Q: A lone tyrosine stands out among the alanines of a mostly helical site on the tail completion protein gp17 from Pseudomonadota. What suits that surface?

The target is: MEEDLRALLIADAGVAAAVAARVSWGGRPQGSDLPAILLHLVARPGAHLLDGPSGLVESRVQVDCWGRTYAGAKLAARAAERALDGFGRVGSGVIGGTRFQGIFRIVSRDMSEARIVDGGDVVEQLFATSMDFSIRHQEEP

The starting minibinder is: SLSGNFSEEQLLDALQDLQEDLDEFLANQEAEEAANSGEEAARKRKRPREEFEAVFNEIRAILEEWLEEARQ

Structure prediction before any mutation:
Amino acid sequence: MEEDLRALLIADAGVAAAVAARVSWGGRPQGSDLPAILLHLVARPGAHLLDGPSGLVESRVQVDCWGRTYAGAKLAARAAERALDGFGRVGSGVIGGTRFQGIFRIVSRDMSEARIVDGGDVVEQLFATSMDFSIRHQEEP
Amino acid sequence: SLSGNFSEEQLLDALQDLQEDLDEFLANQEAEEAANSGEEAARKRKRPREEFEAVFNEIRAILEEWLEEARQ
Repeated sequence: MEEDLRALLIADAGVAAAVAARVSWGGRPQGSDLPAILLHLVARPGAHLLDGPSGLVESRVQVDCWGRTYAGAKLAARAAERALDGFGRVGSGVIGGTRFQGIFRIVSRDMSEARIVDGGDVVEQLFATSMDFSIRHQEEP
Repeated sequence: SLSGNFSEEQLLDALQDLQEDLDEFLANQEAEEAANSGEEAARKRKRPREEFEAVFNEIRAILEEWLEEARQ
């Protein structure tokens, strides 16, 4: 699921224009690689499988859109939201080995954070818009 | 280049979506100006607007370049 969700985002023209291919799981890009989208798989609420033998799963993904300015983070987040929200409700929803059954945004938080850039004694102000998504998916046969 | 991955329709839709983001930002800022009078409040809003428009124009230029390439 993870790589196919990343591929979904990279395939969107609005996302690509805002962050190029800077979409990654886990770690955080260095300050020179912004705007960027970071993906984190968060703990699933209560159930790992929605429909036992079918292999249908609900995953919670946190999408953090980072920028050197508030606007960079916000516009990346708007593009990411448009690419993700409602995907898989209509049509096949298949990307690679994953069939997406539906993606929807749970919450959005606009925030700014002070960051210290290692190796340079530079204090850098960075901005993030963070969104949580519910992702219903299953592995393609 | 990334332009080879996107159709003319995808790029036109992305440009429309981006314009809607700008329109929404400006409408929200005008509503804040109406609710918060004063020169100091207006001055505090000027820098965020300039930054937003700069990023908006950068993204738009990329999409327009890709659109031109797709039409060739």

A: Every structure and outcome here is computed, and none is confirmed by experiment. Residues belong to the binder unless marked as the target's.

Q: Is the V55M, L63F variant predicted to bind more tightly than the start?

A: No, far less tightly. On helix 2, Val55 rests against target Ala71, Gly72 and Leu75, and Leu63 against target Ala17. The variant has no reliable placement. Larger side chains may crowd this close fit, but neither change is tested alone.

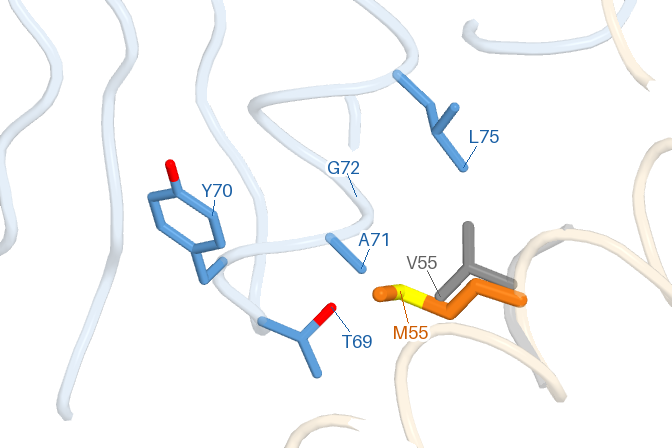
V55M beside target Ala71, Gly72 and Leu75, with the old side chain gray, the new one orange and target residues blue. Each close-up shows one of several predicted models, with close polar atoms joined by dashes; the description keeps to bonds found in a majority of the models.

Q: Does F52Q with L63I gain or lose predicted affinity?

A: It loses a great deal. Phe52 on helix 2 covers target Ala71 and Leu75, a nonpolar patch that glutamine probably suits poorly. Isoleucine also reshapes the side chain facing target Ala17, and no convincing complex emerges.

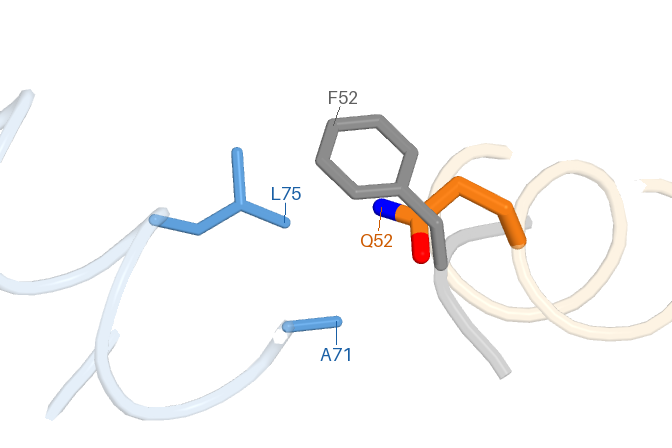
F52Q with target Ala71 and Leu75.

Q: Suppose A14L and I62L are introduced. Is binding predicted to drop?

A: Yes, sharply. Ala14 on helix 1 meets target Ala13, and Ile62 on helix 2 meets target Ala17. Both replacements remain nonpolar, and with the variant's position uncertain, the contacts don't explain the loss.

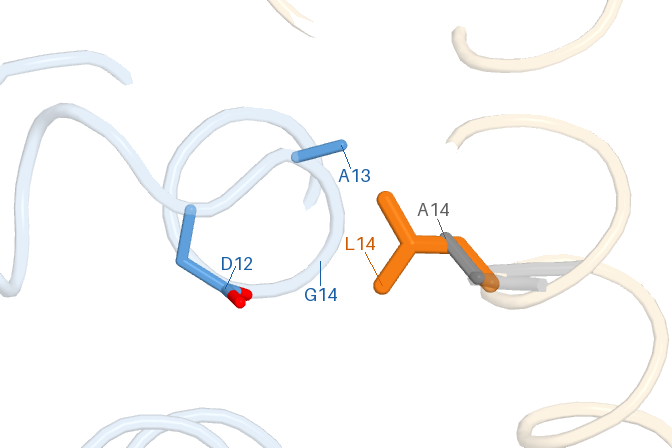
A14L near target Asp12, Ala13 and Gly14.

Q: What is the predicted verdict on L11M, A14R and I59K: tighter, looser or the same?

A: Much looser, with no dependable binding mode. Leu11 on helix 1 grazes target Ala13, where Ala14 sits, while Ile59 on helix 2 lies against target Ala17, Ala18 and Leu75. Positive charges are plausibly costly against these nonpolar residues.

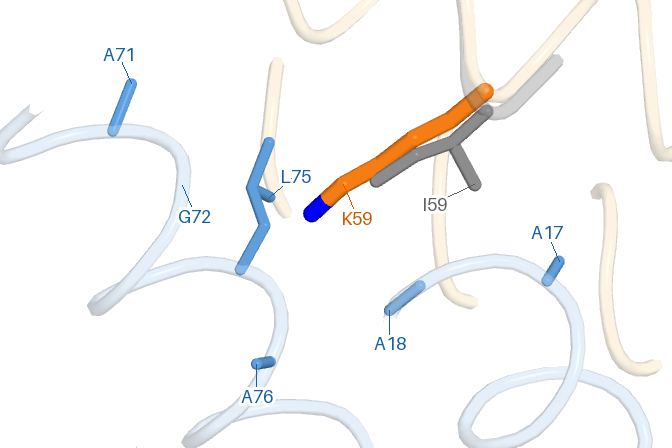
I59K among target Ala17, Ala18 and Leu75.

Q: Judge the F6L, L11Y, A14V variant: does modelled binding drop?

A: Yes, steeply. The loop residue Phe6 spans target Ala11, Asp12, Ala13 and Ala16. Leucine may cover that stretch less well, but both other changes add bulk near target Ala13, and there is no trustworthy structure to tell their effects apart.

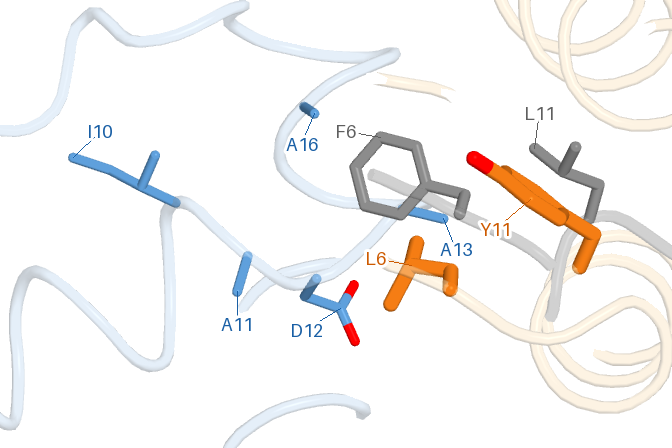
F6L and L11Y near target Ala11, Asp12, Ala13 and Ala16.

Q: Is the target expected to be bound less tightly after D17E and L63E?

A: Yes, far less tightly, and the binder finds no clear seat. Asp17 on helix 1 leans on target Arg82 and makes a backbone hydrogen bond with it. Glutamate keeps that position's charge, but at 63 it puts charge against target Ala17, probably a poor match.

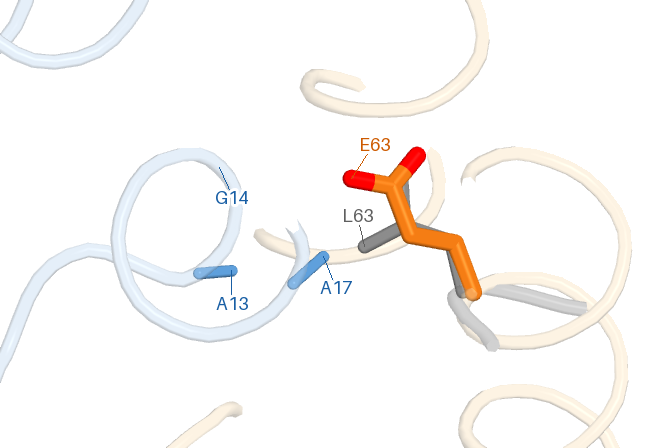
L63E near target Ala13, Gly14 and Ala17.

Q: Is the D17N, I59Q, A70V variant predicted to bind more tightly than the running best, still the start?

A: Yes, more tightly, and all three changes carry forward. Asn17 hydrogen-bonds to target Arg82. Gln59 keeps isoleucine's contact with target Ala17 and Ala18, though not Leu75, and position 70 makes no lasting contact before or after. Elsewhere, Asp21 leaves target Leu75 and Glu24 loses its salt bridge to target Arg78. Neutral amides seem acceptable here, but the contacts don't explain the gain.

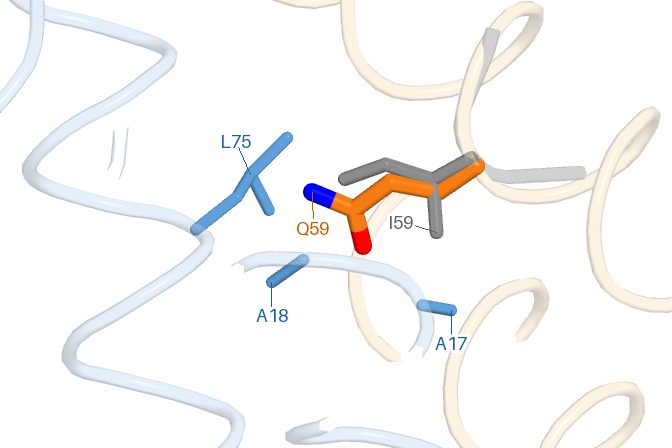
I59Q with target Ala17, Ala18 and Leu75.

Q: Does F6Y with A14I gain or lose predicted affinity against this new running best?

A: Neither; affinity is roughly conserved, and the changes are not kept. Tyr6 retains only target Asp12 and Ala13, while Ile14 reaches target Gly14 as well as Ala13. Glu24 regains its salt bridge, but Asn17 and Glu20 lose their polar bonds to target Arg82. Gains and losses may cancel.

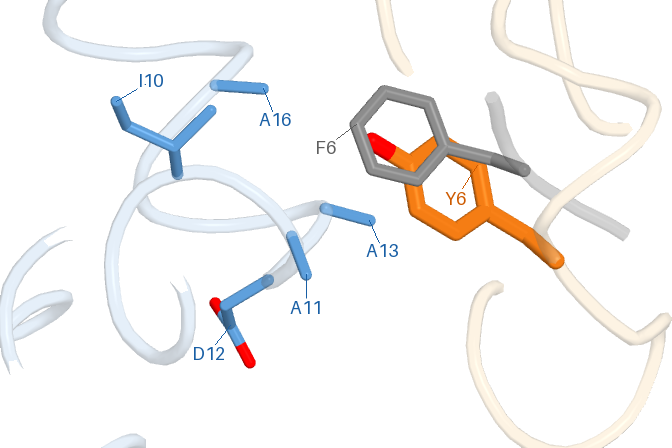
F6Y beside target Ala11, Asp12, Ala13 and Ala16.

Q: Assume L11F and W66Y are introduced. Is binding predicted to drop?

A: Yes, by a lot. Phe11 settles onto target Ala13, which leucine only brushes, but Tyr66 on helix 2 loses the tryptophan's hold on target Ala16 and Ala17. The broader ring may be needed to cover those methyl groups.

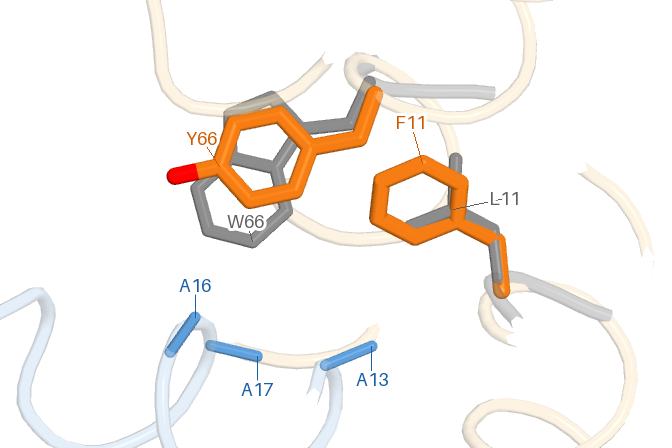
W66Y and L11F with target Ala13, Ala16 and Ala17.

Q: Is the prediction for F52L with L63F tighter, looser or the same?

A: Looser. In the running best, Phe52 touches target Tyr70, Ala71, Lys74 and Leu75, whereas leucine reaches only Ala71 and Leu75. Phe63 keeps Leu63's partners, target Ala13 and Ala17, so reduced coverage at 52 is a plausible cause, even though Phe25 picks up target Lys74.

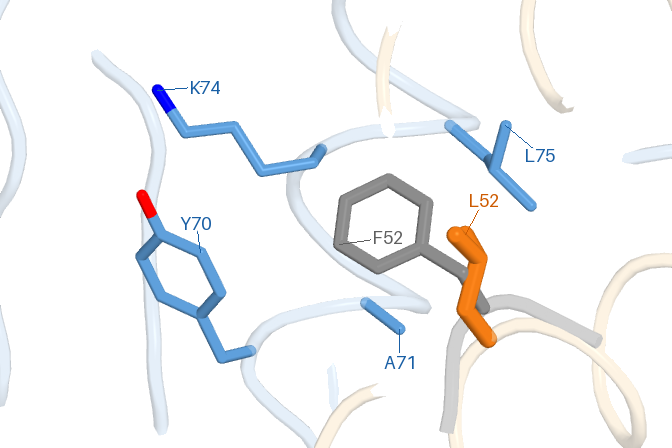
F52L with target Tyr70, Ala71, Lys74 and Leu75.

Q: Judge Q59F with I62M: does computed binding drop?

A: Yes, it drops heavily. Both positions leave target Ala17 as the binder docks differently, with Phe59 on target Leu56, Val57, Glu58 and Arg136, and Met62 on target Leu56. A rigid ring at 59 may not fit the original site.

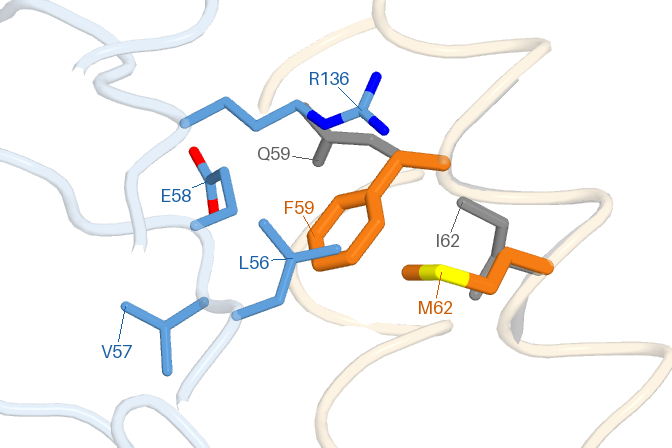
Q59F and I62M with target Leu56, Val57, Glu58 and Arg136.

Q: In the predictions, is the target bound less tightly after Q10R, F52M and V55L?

A: Yes, less tightly. On helix 1, Arg10 loses glutamine's hydrogen bond to the backbone of target Ala11. Met52 gives up target Tyr70, and Leu55 keeps target Ala71 but loses Gly72 and Leu75. Compact valine seems to nestle better there, though any of these losses could matter.

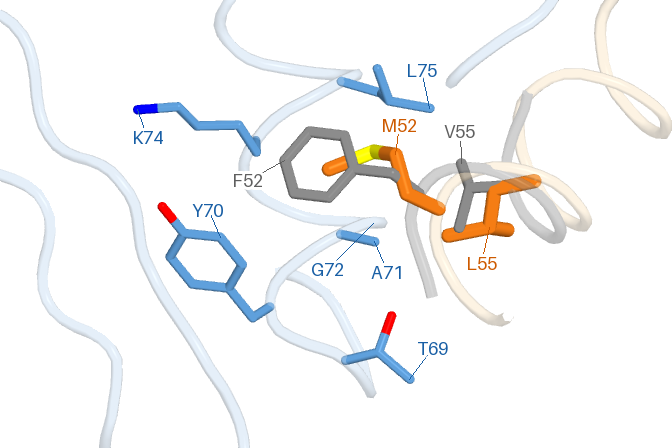
F52M and V55L near target Tyr70, Ala71, Gly72 and Leu75.

Q: Is the E20L, F52D, L63K variant predicted to bind more tightly than the running best?

A: No, far less tightly, and its placement is uncertain. Leucine cannot make the salt bridge from Glu20 on helix 1 to target Arg82. Meanwhile, 52 and 63 trade nonpolar packing for charges that probably prefer water.

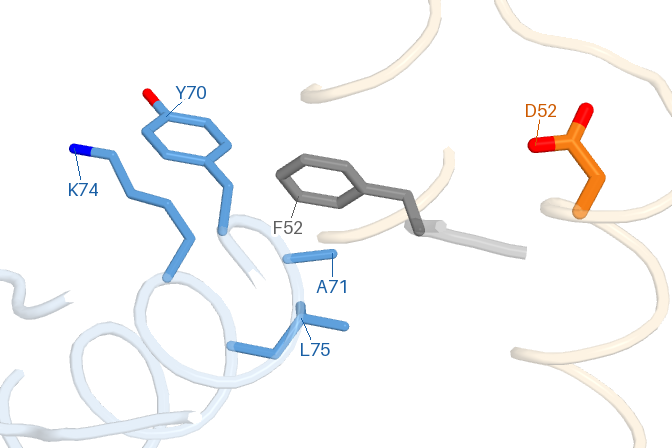
F52D near target Tyr70, Ala71, Lys74 and Leu75.

Q: Does F6H with L63D gain or lose modelled affinity?

A: It loses heavily. Both positions abandon the patch around target Ala13 as the binder relocates. His6 hydrogen-bonds to the backbone of target Asp51 and Gly52, and Asp63 skims target Pro53. Polar replacements presumably grip the alanines poorly.

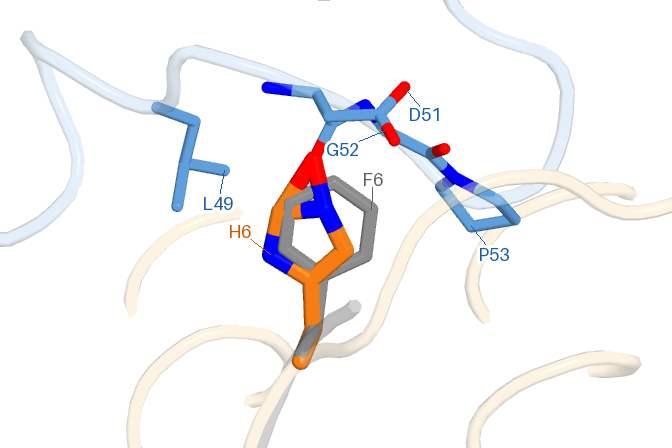
F6H with target Leu49, Asp51, Gly52 and Pro53.

Q: Suppose N36D and P48R are introduced. Is binding predicted to drop?

A: No, it is predicted to rise, and both changes carry forward. Arg48 on helix 2 lies against target Tyr70, where proline makes no stable contact, while loop position 36 stays out of the interface. Asp21 regains target Leu75, and Glu24 its bridge to target Arg78, although Leu2 and Phe6 lose some packing. Arginine's flat, charged tip suits aromatic rings, which may explain the gain, but its effect is not isolated.

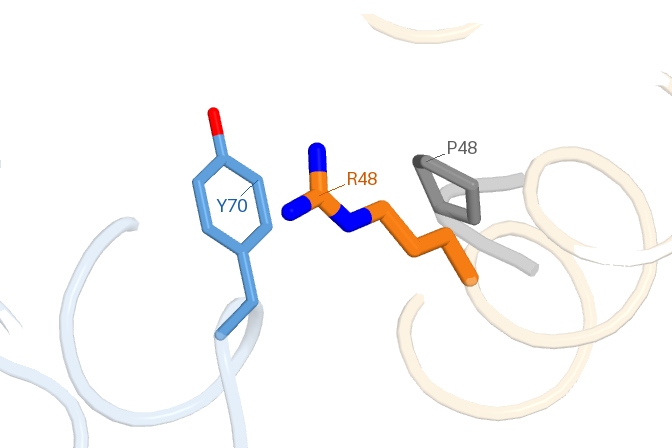
P48R with target Tyr70.

Q: What is the predicted verdict on S3A, E20A and F56H: tighter, looser or the same?

A: About the same, so the running best stands. Loop position 3 has no steady partner. Before and after, 20 only grazes target Arg82, and 56 on helix 2 only grazes target Leu75, so little seems to be at stake.

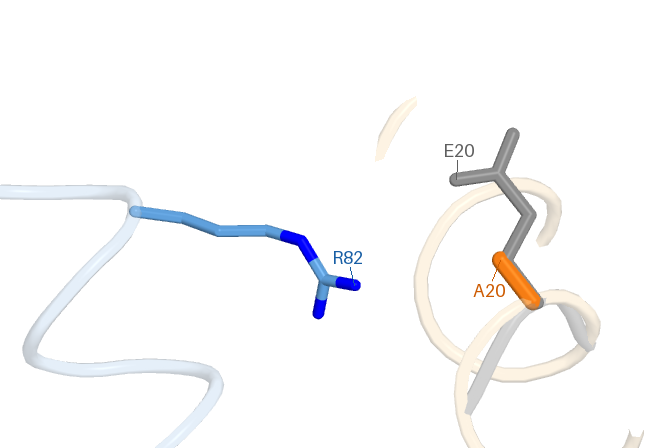
E20A with target Arg82.

Q: Is the target expected to be bound less tightly after E9R and E20A?

A: No, about equally tightly, and neither is kept. The charge reversal at 9 on helix 1 lies outside the interface, and Ala20 again just brushes target Arg82. Glu20 appears dispensable in this design.

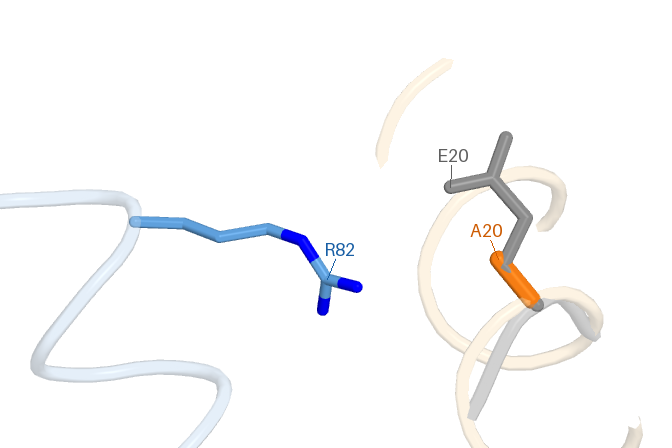
E20A beside target Arg82.

Q: Which design is best overall?

A: The one carrying D17N, N36D, P48R, I59Q and A70V. It is predicted to bind far better than the start, with a confidently modelled interface.

Its sequence is: SLSGNFSEEQLLDALQNLQEDLDEFLANQEAEEAADSGEEAARKRKRRREEFEAVFNEQRAILEEWLEEVRQ

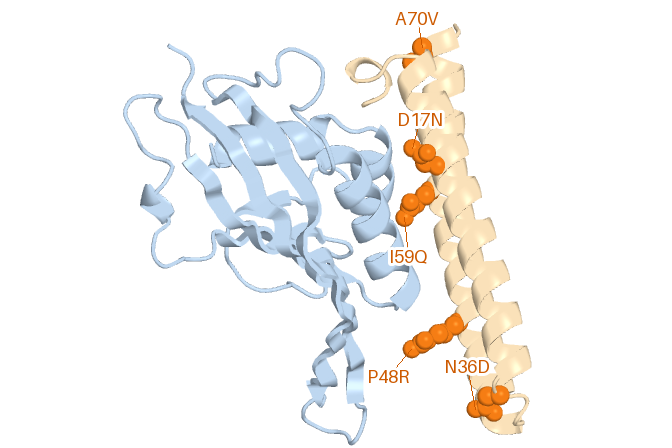
The final complex, with the target pale blue, the binder pale orange and side chains that differ from the start as orange spheres.

Q: What does this target want from a binder?

A: The predictions favor close, largely nonpolar cover for its alanines. That means an aromatic ring at 6, tryptophan at 66 and aliphatic side chains at 62 and 63 over target Ala13, Ala16 and Ala17, with Phe52 and compact Val55 over target Ala71 and Leu75. Neutral Gln59 fits between the patches. Around them, the predictions favor Asn17, Asp21 and Glu24 facing target Arg78 and Arg82, and Arg48 against target Tyr70.

Because the changes come in groups, rules for single positions remain inferences. Still, the predictions disfavor variants with charge at 52, 59 or 63, smaller side chains at 52 or 66, or extra bulk at 55 or 59.